Mutations in a nanobody designed against pyruvate formate lyase activating enzyme

The target was this enzyme from Methanosarcinaceae: MDVNFGEVIPISTIDWHGKASVVLFLRGCPFRCPYCHNYEILTVPDMVDVKELEKKIENSLIFVSSVVFSGGEPLAQKNAIMHLASYAKKKKLFVGIHTNGYYPDVVEELMDLGLVDKFFIDVKAPLDDPEMYGKAIGYGKYSVVPDPVDVVEKVRRSLSIITEKGMEYELRTTAIRGFIGEPDDIAKIASSIAPYLSMSSATYVIQQGIPANAMDENMRDIVPFSRDEMLELAGRAHEFVDNVWIRTKEKGNEKVNFESN

The starting binder was a 120-residue nanobody: QVQLQESGGGLVQPGGSLRLSCAASGSLSSFDVMGWYRQDPGKGRELVALIVSGQPPLYAGSVKGRFTISRDNAKNTVYLEMSSLKPEDTAVYYCNAARFNPGKDITEFWGQGTQVTVSS

Computed backbone of the complex, before any changes:
Amino acid sequence: MDVNFGEVIPISTIDWHGKASVVLFLRGCPFRCPYCHNYEILTVPDMVDVKELEKKIENSLIFVSSVVFSGGEPLAQKNAIMHLASYAKKKKLFVGIHTNGYYPDVVEELMDLGLVDKFFIDVKAPLDDPEMYGKAIGYGKYSVVPDPVDVVEKVRRSLSIITEKGMEYELRTTAIRGFIGEPDDIAKIASSIAPYLSMSSATYVIQQGIPANAMDENMRDIVPFSRDEMLELAGRAHEFVDNVWIRTKEKGNEKVNFESN
Amino acid sequence: QVQLQESGGGLVQPGGSLRLSCAASGSLSSFDVMGWYRQDPGKGRELVALIVSGQPPLYAGSVKGRFTISRDNAKNTVYLEMSSLKPEDTAVYYCNAARFNPGKDITEFWGQGTQVTVSS
């Protein structure tokens, strides 16, 4: 079977906190997020034999305890993900998936087959604001991007499936100054995802957007939020969500401690 | 061919401290990955601590908060500072170094191992 493949990170300590991971980036995505920093991975195919990806996992086995599937949207290649996740489980690896949540039926099938240990799900805008979600995913500018009403419905369904079945997961939002990620935007996103996070101790991560290589050239000059500004954003999320982390280039993954009385 | 030489192992009482050193025969900055592994008799090697260039250190859950990995590029040496040692930390400790080749292959090197014994 051929897989639309981007690249590999042989060993990562940041893509799954607490584990060493081999990270496989798959090509293709239903979205065109303006801040995506590798638009070639979204649109330019590179078909390789699935056995080559198995070999990349094999080469990292002595160093890693997990495989993380990322890229554009790995769940857009259902058969490839099912095959590679099965291979990783056979090698006694934990399986993590970075997904935009647009494929709830694939999420459900992976869980039913026991092929995934953790989902890392991008929530790109408030789940109750399809217009803002459409802006975050490039709707209108790119004809291939799905209707945002359908997208938020699919993302909500993915979250419901994951939370109802007790799967380990993390929700993530990329924060970009002057775009999605201002303090009020973060509060709205946190409010819309709070029902899903209240059923578990799952983590909400606010990721520092680094748009220097963004697909949208107009974003490339945007100054990233500072770490102190990222902590302020975490405070806005904490109005609705207890377990908030930030991810910055300065310090990696950090749990934000809020004073408790 | 790079050689790794461990030192600093030995016998220590529970609650004690040790510092393991791993001297590399080549430039330490040429490696993408440095780590410490340990092996109990009859078991496979277990990750203890790992440094990947440009990323935070990773620790096994059983040693987090007690062990610290560091590297000194000027001395071409990787350290493992071990504190609050427990009998279950008794093992042969191996230093590892690796680099990523352009073809995504991994070239790896291992030390001979150094015994750490925590007497109960």

The site comprised a target loop (Pro10 to Ile14, Gly18 and Lys19), strand residues Val8 and Ala20, and a helical patch of Asn59, Ser60, Ile62 and Phe63. The binder's CDR2 lay along the loop, CDR1 touched target Ile11, and CDR3 reached across target Pro10 and Phe63. Numbering is sequential along each chain, not by an antibody scheme. All structures and outcomes were computed predictions, not laboratory measurements. Each round mutated the best binder so far, called the reference.

Round 1. Leu58Val/Asp105Glu/Glu108Gln changed three residues. Leu58 in CDR2 had rested on target Thr13, Gly18, Lys19 and Ala20; in CDR3, Asp105 had grazed target Asn59 and Glu108 had lain against Phe63. The variant was predicted to be a far stronger binder and became the reference. Val58 kept all but Ala20, Glu105 made no lasting contact, and Gln108 brushed target Ile62 and Phe63. Binder framework residue Tyr37 gained a hydrogen bond to the target Ile62 backbone, while binder Val52 and Lys104 stopped packing on target Thr13 and Val8, respectively. Removing a charge beside the hydrophobic helix may have helped, but no mutation was isolated.

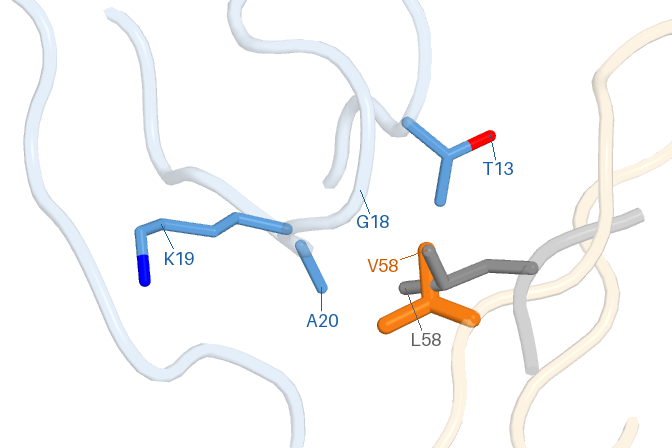
Leu58Val beside target Thr13, Gly18, Lys19 and Ala20, with the old side chain gray, the new one orange and target residues blue. Each close-up shows one of several predicted models, with close polar atoms joined by dashes; a bond that most other predictions lack is treated as absent in the text.

Round 2. Pro56Leu/Phe100His replaced a CDR2 proline that had touched target Ile14 and hydrogen-bonded through its backbone to Thr13, and a CDR3 ring that had covered target Pro10 and Ile11. The predicted effect on binding was severely detrimental. No reliable pose emerged. Losing proline may have loosened CDR2, and the more polar histidine may have suited its nonpolar neighbors poorly.

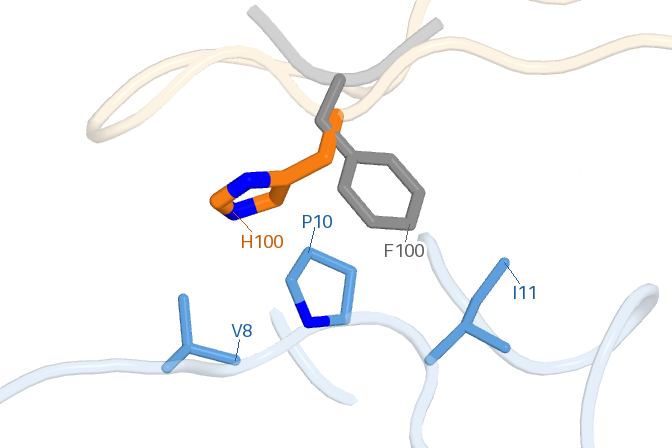
Phe100His with target Val8, Pro10 and Ile11.

Round 3. Ser53Arg/Lys104Ala altered a CDR2 and a CDR3 residue, neither in steady contact with the target. Modelled binding improved, and both mutations were carried forward. Arg53 remained unengaged, but Ala104 settled against target Val8 and Lys56. Binder Gly103 formed a backbone hydrogen bond to that lysine, and binder Gln108 packed against target Phe63. Removing a long, positive side chain near a target lysine plausibly let CDR3 approach, although Arg53 may also have contributed.

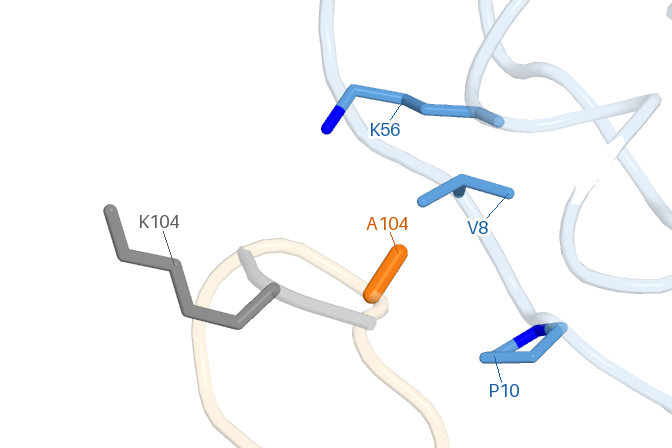
Lys104Ala with target Val8, Pro10 and Lys56, the old binder laid onto the new pose.

Round 4. Ile106Ala shortened the CDR3 side chain that had bridged target Pro10 and Phe63. In predicted binding, the advantage went to the reference. Ala106 reached only Phe63. Binder Phe100 also met Phe63, but the Gly103 hydrogen bond and the contact of Ala104 with target Val8 disappeared. A methyl group was probably too small to span loop and helix.

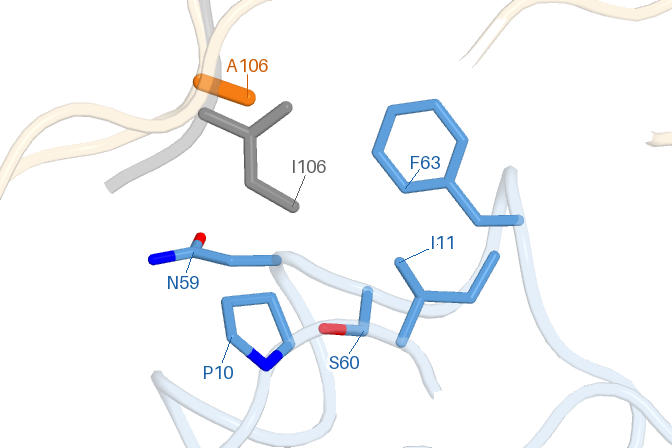
Ile106Ala among target Pro10, Ile11, Asn59, Ser60 and Phe63.

Round 5. Gly103Tyr/Ala104Tyr/Gln108Val changed the CDR3 residues that had, respectively, hydrogen-bonded to target Lys56, touched Val8 and Lys56, and leaned on Phe63. The variant was computed to be a weaker binder than the reference. Tyr103 only skimmed Lys56, Tyr104 lay on target Val8 and Pro10, and Val108 retained Phe63. Two adjacent rings may have been too bulky here, though the valine could share responsibility.

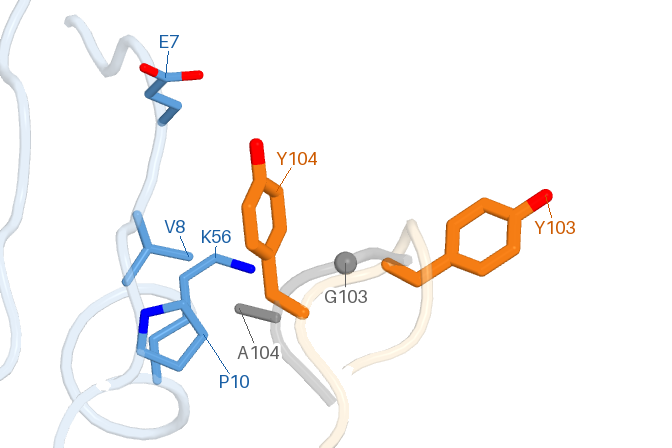
Gly103Tyr and Ala104Tyr near target Glu7, Val8, Pro10 and Lys56.

Round 6. Val33Ala trimmed a CDR1 residue that had rested on target Ile11. The expected effect on binding was neutral, and the reference was kept. Ala33 scarcely reached Ile11, while binder Ala104 gained a backbone hydrogen bond to target Asn59. Either the valine contact mattered little or the new bond offset its loss.

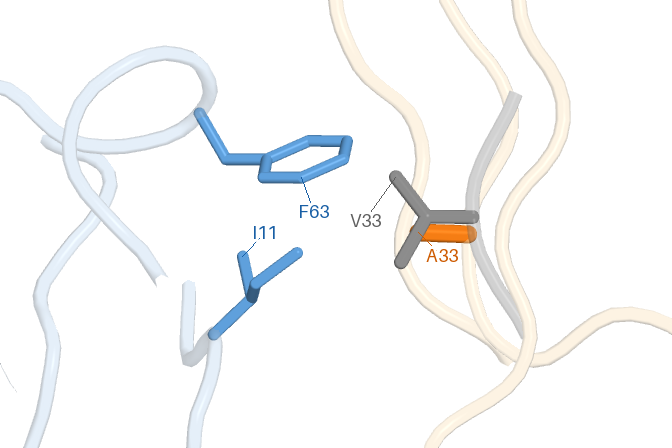
Val33Ala with target Ile11 and Phe63.

Round 7. Asn96Asp/Ala98Asp/Ile106Ser altered three CDR3 residues around target Phe63: Asn96 had grazed it, Ala98 had sat against it, and Ile106 had touched both it and Pro10. Predicted binding worsened sharply. The variant could not be placed with confidence. Burying two carboxylates and a hydroxyl against a hydrophobic patch would likely cost hydration with little in return.

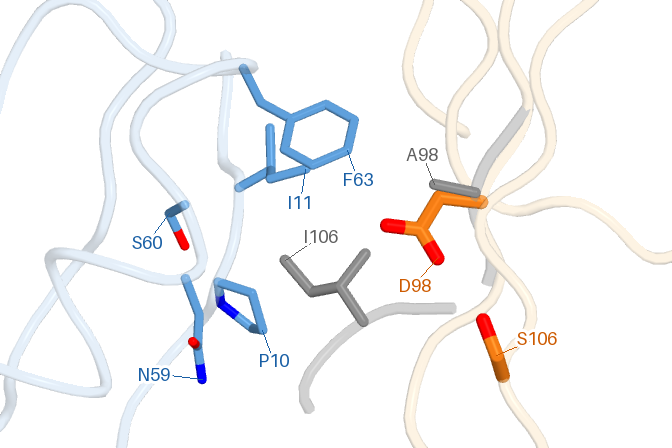
Ala98Asp and Ile106Ser near target Pro10, Ile11 and Phe63, the variant laid onto the earlier design's pose.

Round 8. Gln55Leu/Pro56Asn replaced two CDR2 residues that had both contacted target Ile14. Gln55 had also hydrogen-bonded to the backbone and side chain of target Thr13, and Pro56 had bonded to that residue through its own backbone. The computed comparison favored the reference by a wide margin. No dependable complex was obtained. Leucine cannot reproduce the amide's hydrogen bonds, and asparagine lacks proline's rigidity; either could have undone this anchor.

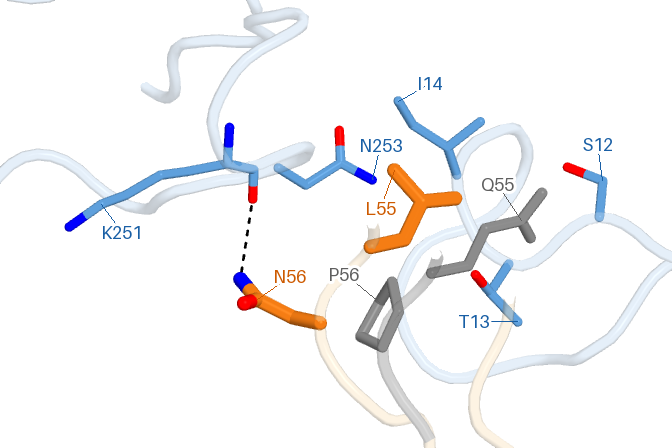
Gln55Leu and Pro56Asn beside target Ser12, Thr13 and Ile14.

Round 9. Gly103Arg added a long side chain to the CDR3 residue whose backbone had bonded to target Lys56. The variant was predicted to be about as effective a binder as the reference, which was retained. Arg103 made only glancing contact with Lys56, and binder Ala104 and Gln108 no longer packed on target Val8 and Phe63, respectively. These contacts, including the hydrogen bond, therefore appeared dispensable.

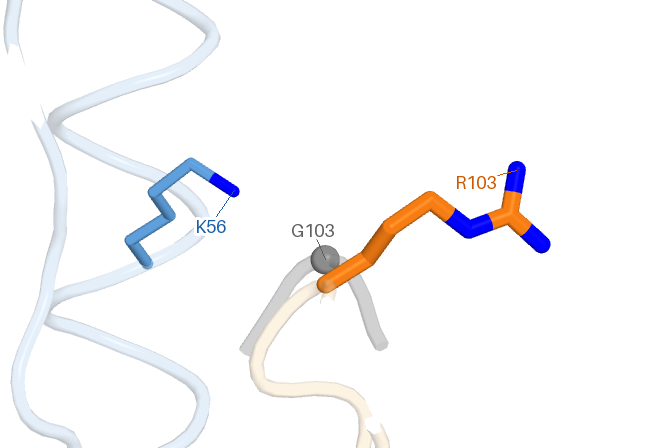
Gly103Arg with target Lys56.

Round 10. Val58Leu/Phe100Ile/Ala104Gly changed residues that had contacted, respectively, target Thr13, Gly18 and Lys19; Pro10 and Ile11; and Val8 and Lys56. The modelled effect on binding was strongly detrimental. Leu58 added target Ala20, Ile100 held only Pro10, and Gly104 brushed Val8, Pro10 and Asn59. Leucine may have fitted the target loop less well despite its reach, or glycine may have slackened CDR3; this round could not separate the three changes.

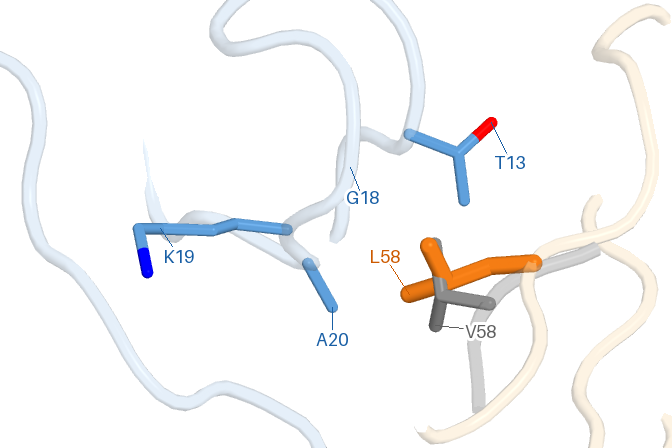
Val58Leu against target Thr13, Gly18, Lys19 and Ala20.

Round 11. Val33Leu/Val58Ala enlarged the CDR1 residue on target Ile11 and shrank the CDR2 residue on target Thr13, Gly18 and Lys19. Expected binding worsened greatly. Leu33 extended to target Phe63, and Ala58 kept only Thr13. Binder Tyr37 traded its hydrogen bond and packing with target Ile62 for contact with Phe63, and the Gly103 bond was lost, though binder Lys64 bonded to target His17. Crowding at 33, a gap at 58, or both may have shifted the binder.

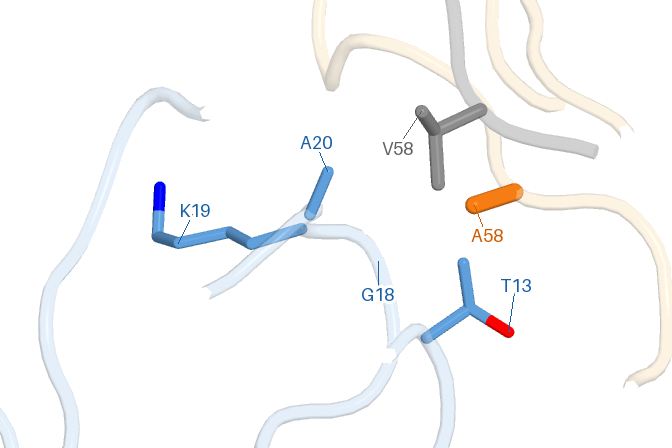
Val58Ala with target Thr13, Gly18, Lys19 and Ala20.

Round 12. Val52Thr/Ile106Ser/Gln108Phe replaced a CDR2 valine lying on target Ile11, the isoleucine between target Pro10 and Phe63, and the glutamine on Phe63. In predicted binding, the reference held a large advantage. The variant found no convincing pose. As in round 7, a small polar residue at 106 was a likely liability, though threonine's hydroxyl or phenylalanine's bulk may also have interfered.

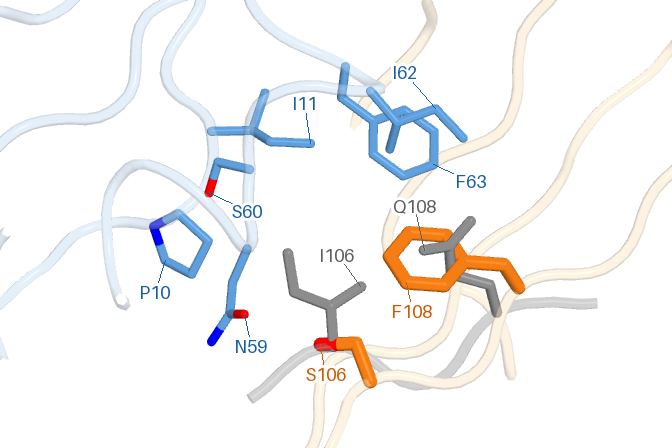
Ile106Ser and Gln108Phe near target Pro10, Ile11, Ile62 and Phe63.

Round 13. Phe100Ile, on its own, exchanged the ring on target Pro10 and Ile11 for a branched aliphatic side chain. The variant was computed to be a stronger binder and became the reference. Ile100 touched only Pro10, which binder Ala104 now also reached, and binder Val58 gained target Ala20. The Gly103 bond was lost, as were the contacts of binder Val52 with target Ile11 and Ala104 with Val8. The contacts did not clearly explain the gain, though a smaller residue may have eased seating. The result suggested that the decline in round 10 involved Val58Leu, Ala104Gly or both.

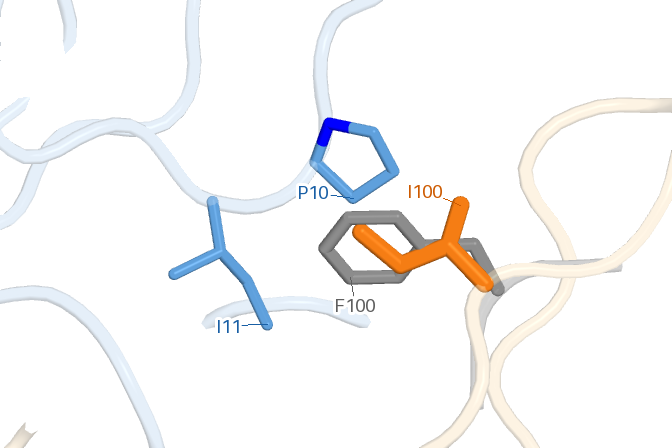
Phe100Ile with target Pro10 and Ile11.

Round 14. Asn96Leu/Ile106Val changed one CDR3 residue that had skimmed target Phe63 and another that had spanned Pro10 and Phe63. The predicted effect on binding was highly detrimental. Both new side chains lay on Phe63, but Val106 missed Pro10, as alanine had. The broken bridge may have contributed; since even alanine had cost less in an earlier reference, Leu96 was also suspect.

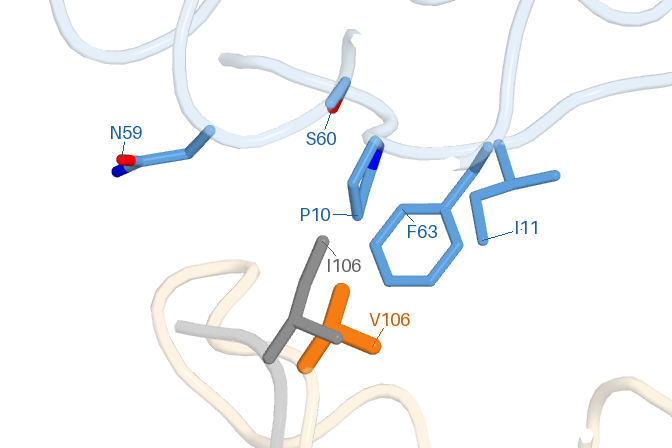
Ile106Val among target Pro10, Ile11, Asn59, Ser60 and Phe63.

Round 15. Gly103Asp/Ala104Ile/Gln108Val altered a glycine now free of the target, the alanine on target Pro10 and the glutamine on Phe63. Modelled binding worsened. Neither Asp103 nor Ile104 engaged the target, while Val108 met Ile62 and Phe63. Binder Val33, Val52 and Ile100 gained target Phe63, Thr13 and Ile11, respectively, but binder Val58 lost target Ala20 and binder Ile106 lost both its partners. Bulk at 104 or valine at 108, both shared with round 5, may have displaced CDR3.

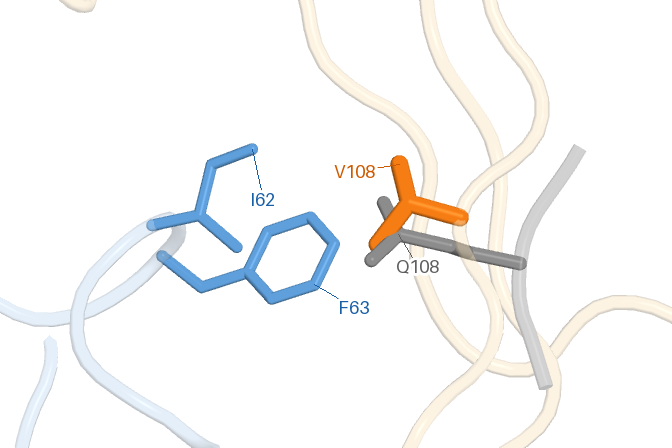
Gln108Val with target Ile62 and Phe63.

Round 16. Gly103Glu/Glu105Asn changed two CDR3 residues without lasting target contacts. The computed comparison was essentially a tie, and the reference stood. Neither new residue engaged the target, suggesting that both positions faced solvent, where polar side chains are readily accommodated.

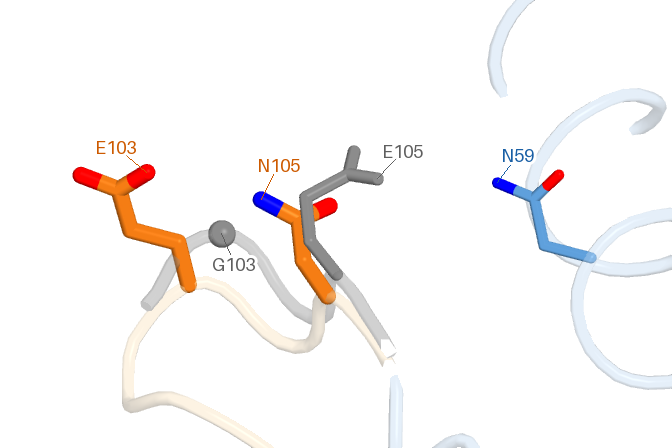
Gly103Glu and Glu105Asn near target Asn59.

Round 17. Leu50Ser/Pro56Ile/Ile106Gln replaced a CDR2 leucine that had brushed target Ile11, Ala20 and Phe63, the proline at target Thr13 and Ile14, and the isoleucine on target Pro10 and Phe63. The variant was predicted to be a far weaker binder than the reference. Its placement was unresolved. Disturbing CDR2 while making two hydrophobic positions polar probably undermined both sides of the interface.

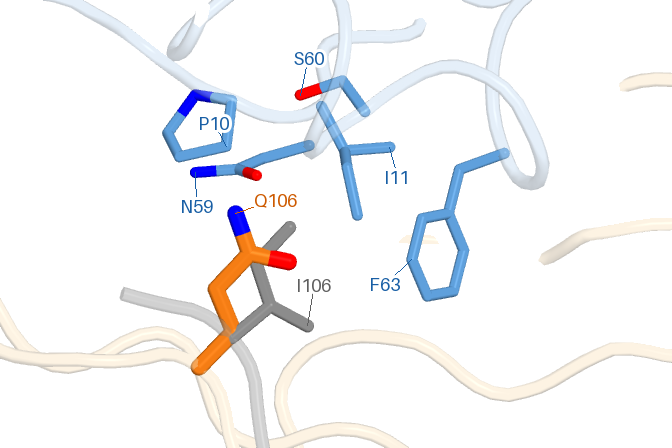
Ile106Gln near target Pro10, Ile11 and Phe63, the variant laid onto the earlier design's pose.

The best design came from round 13 and carried Ser53Arg/Leu58Val/Phe100Ile/Lys104Ala/Asp105Glu/Glu108Gln. It had a confidently modelled interface and was predicted to bind far better than the starting nanobody.

Its sequence was: QVQLQESGGGLVQPGGSLRLSCAASGSLSSFDVMGWYRQDPGKGRELVALIVRGQPPVYAGSVKGRFTISRDNAKNTVYLEMSSLKPEDTAVYYCNAARINPGAEITQFWGQGTQVTVSS

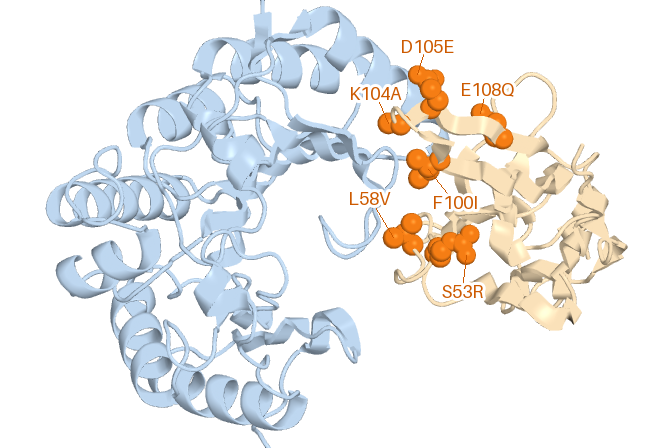
The final complex, with the target pale blue, the binder pale orange and side chains differing from the start as orange spheres.

Overall, the predictions favored a hydrogen-bonded anchor at target Thr13 and compact hydrophobic packing on target Pro10 and Phe63. Binder Gln55 and Pro56 supplied the anchor, and every variant lacking that proline lost a reliable pose, although each carried other mutations. On the hydrophobic side, binder Ile106 bridged Pro10 and Phe63, isoleucine outperformed phenylalanine at 100, and Ala98 and Gln108 lay against Phe63, with Tyr37 bonding to the target Ile62 backbone. The best design also had mid-sized valine at binder position 58 and small alanine at 104, preferences drawn only from combined mutations. Positions 103 and 105 tolerated polar replacements, and 33 tolerated alanine. The predictions argued against shortening Ile106 and, less directly, against disturbing the CDR2 anchor, placing acids or small polar residues against target Phe63, and adding bulk at binder position 104.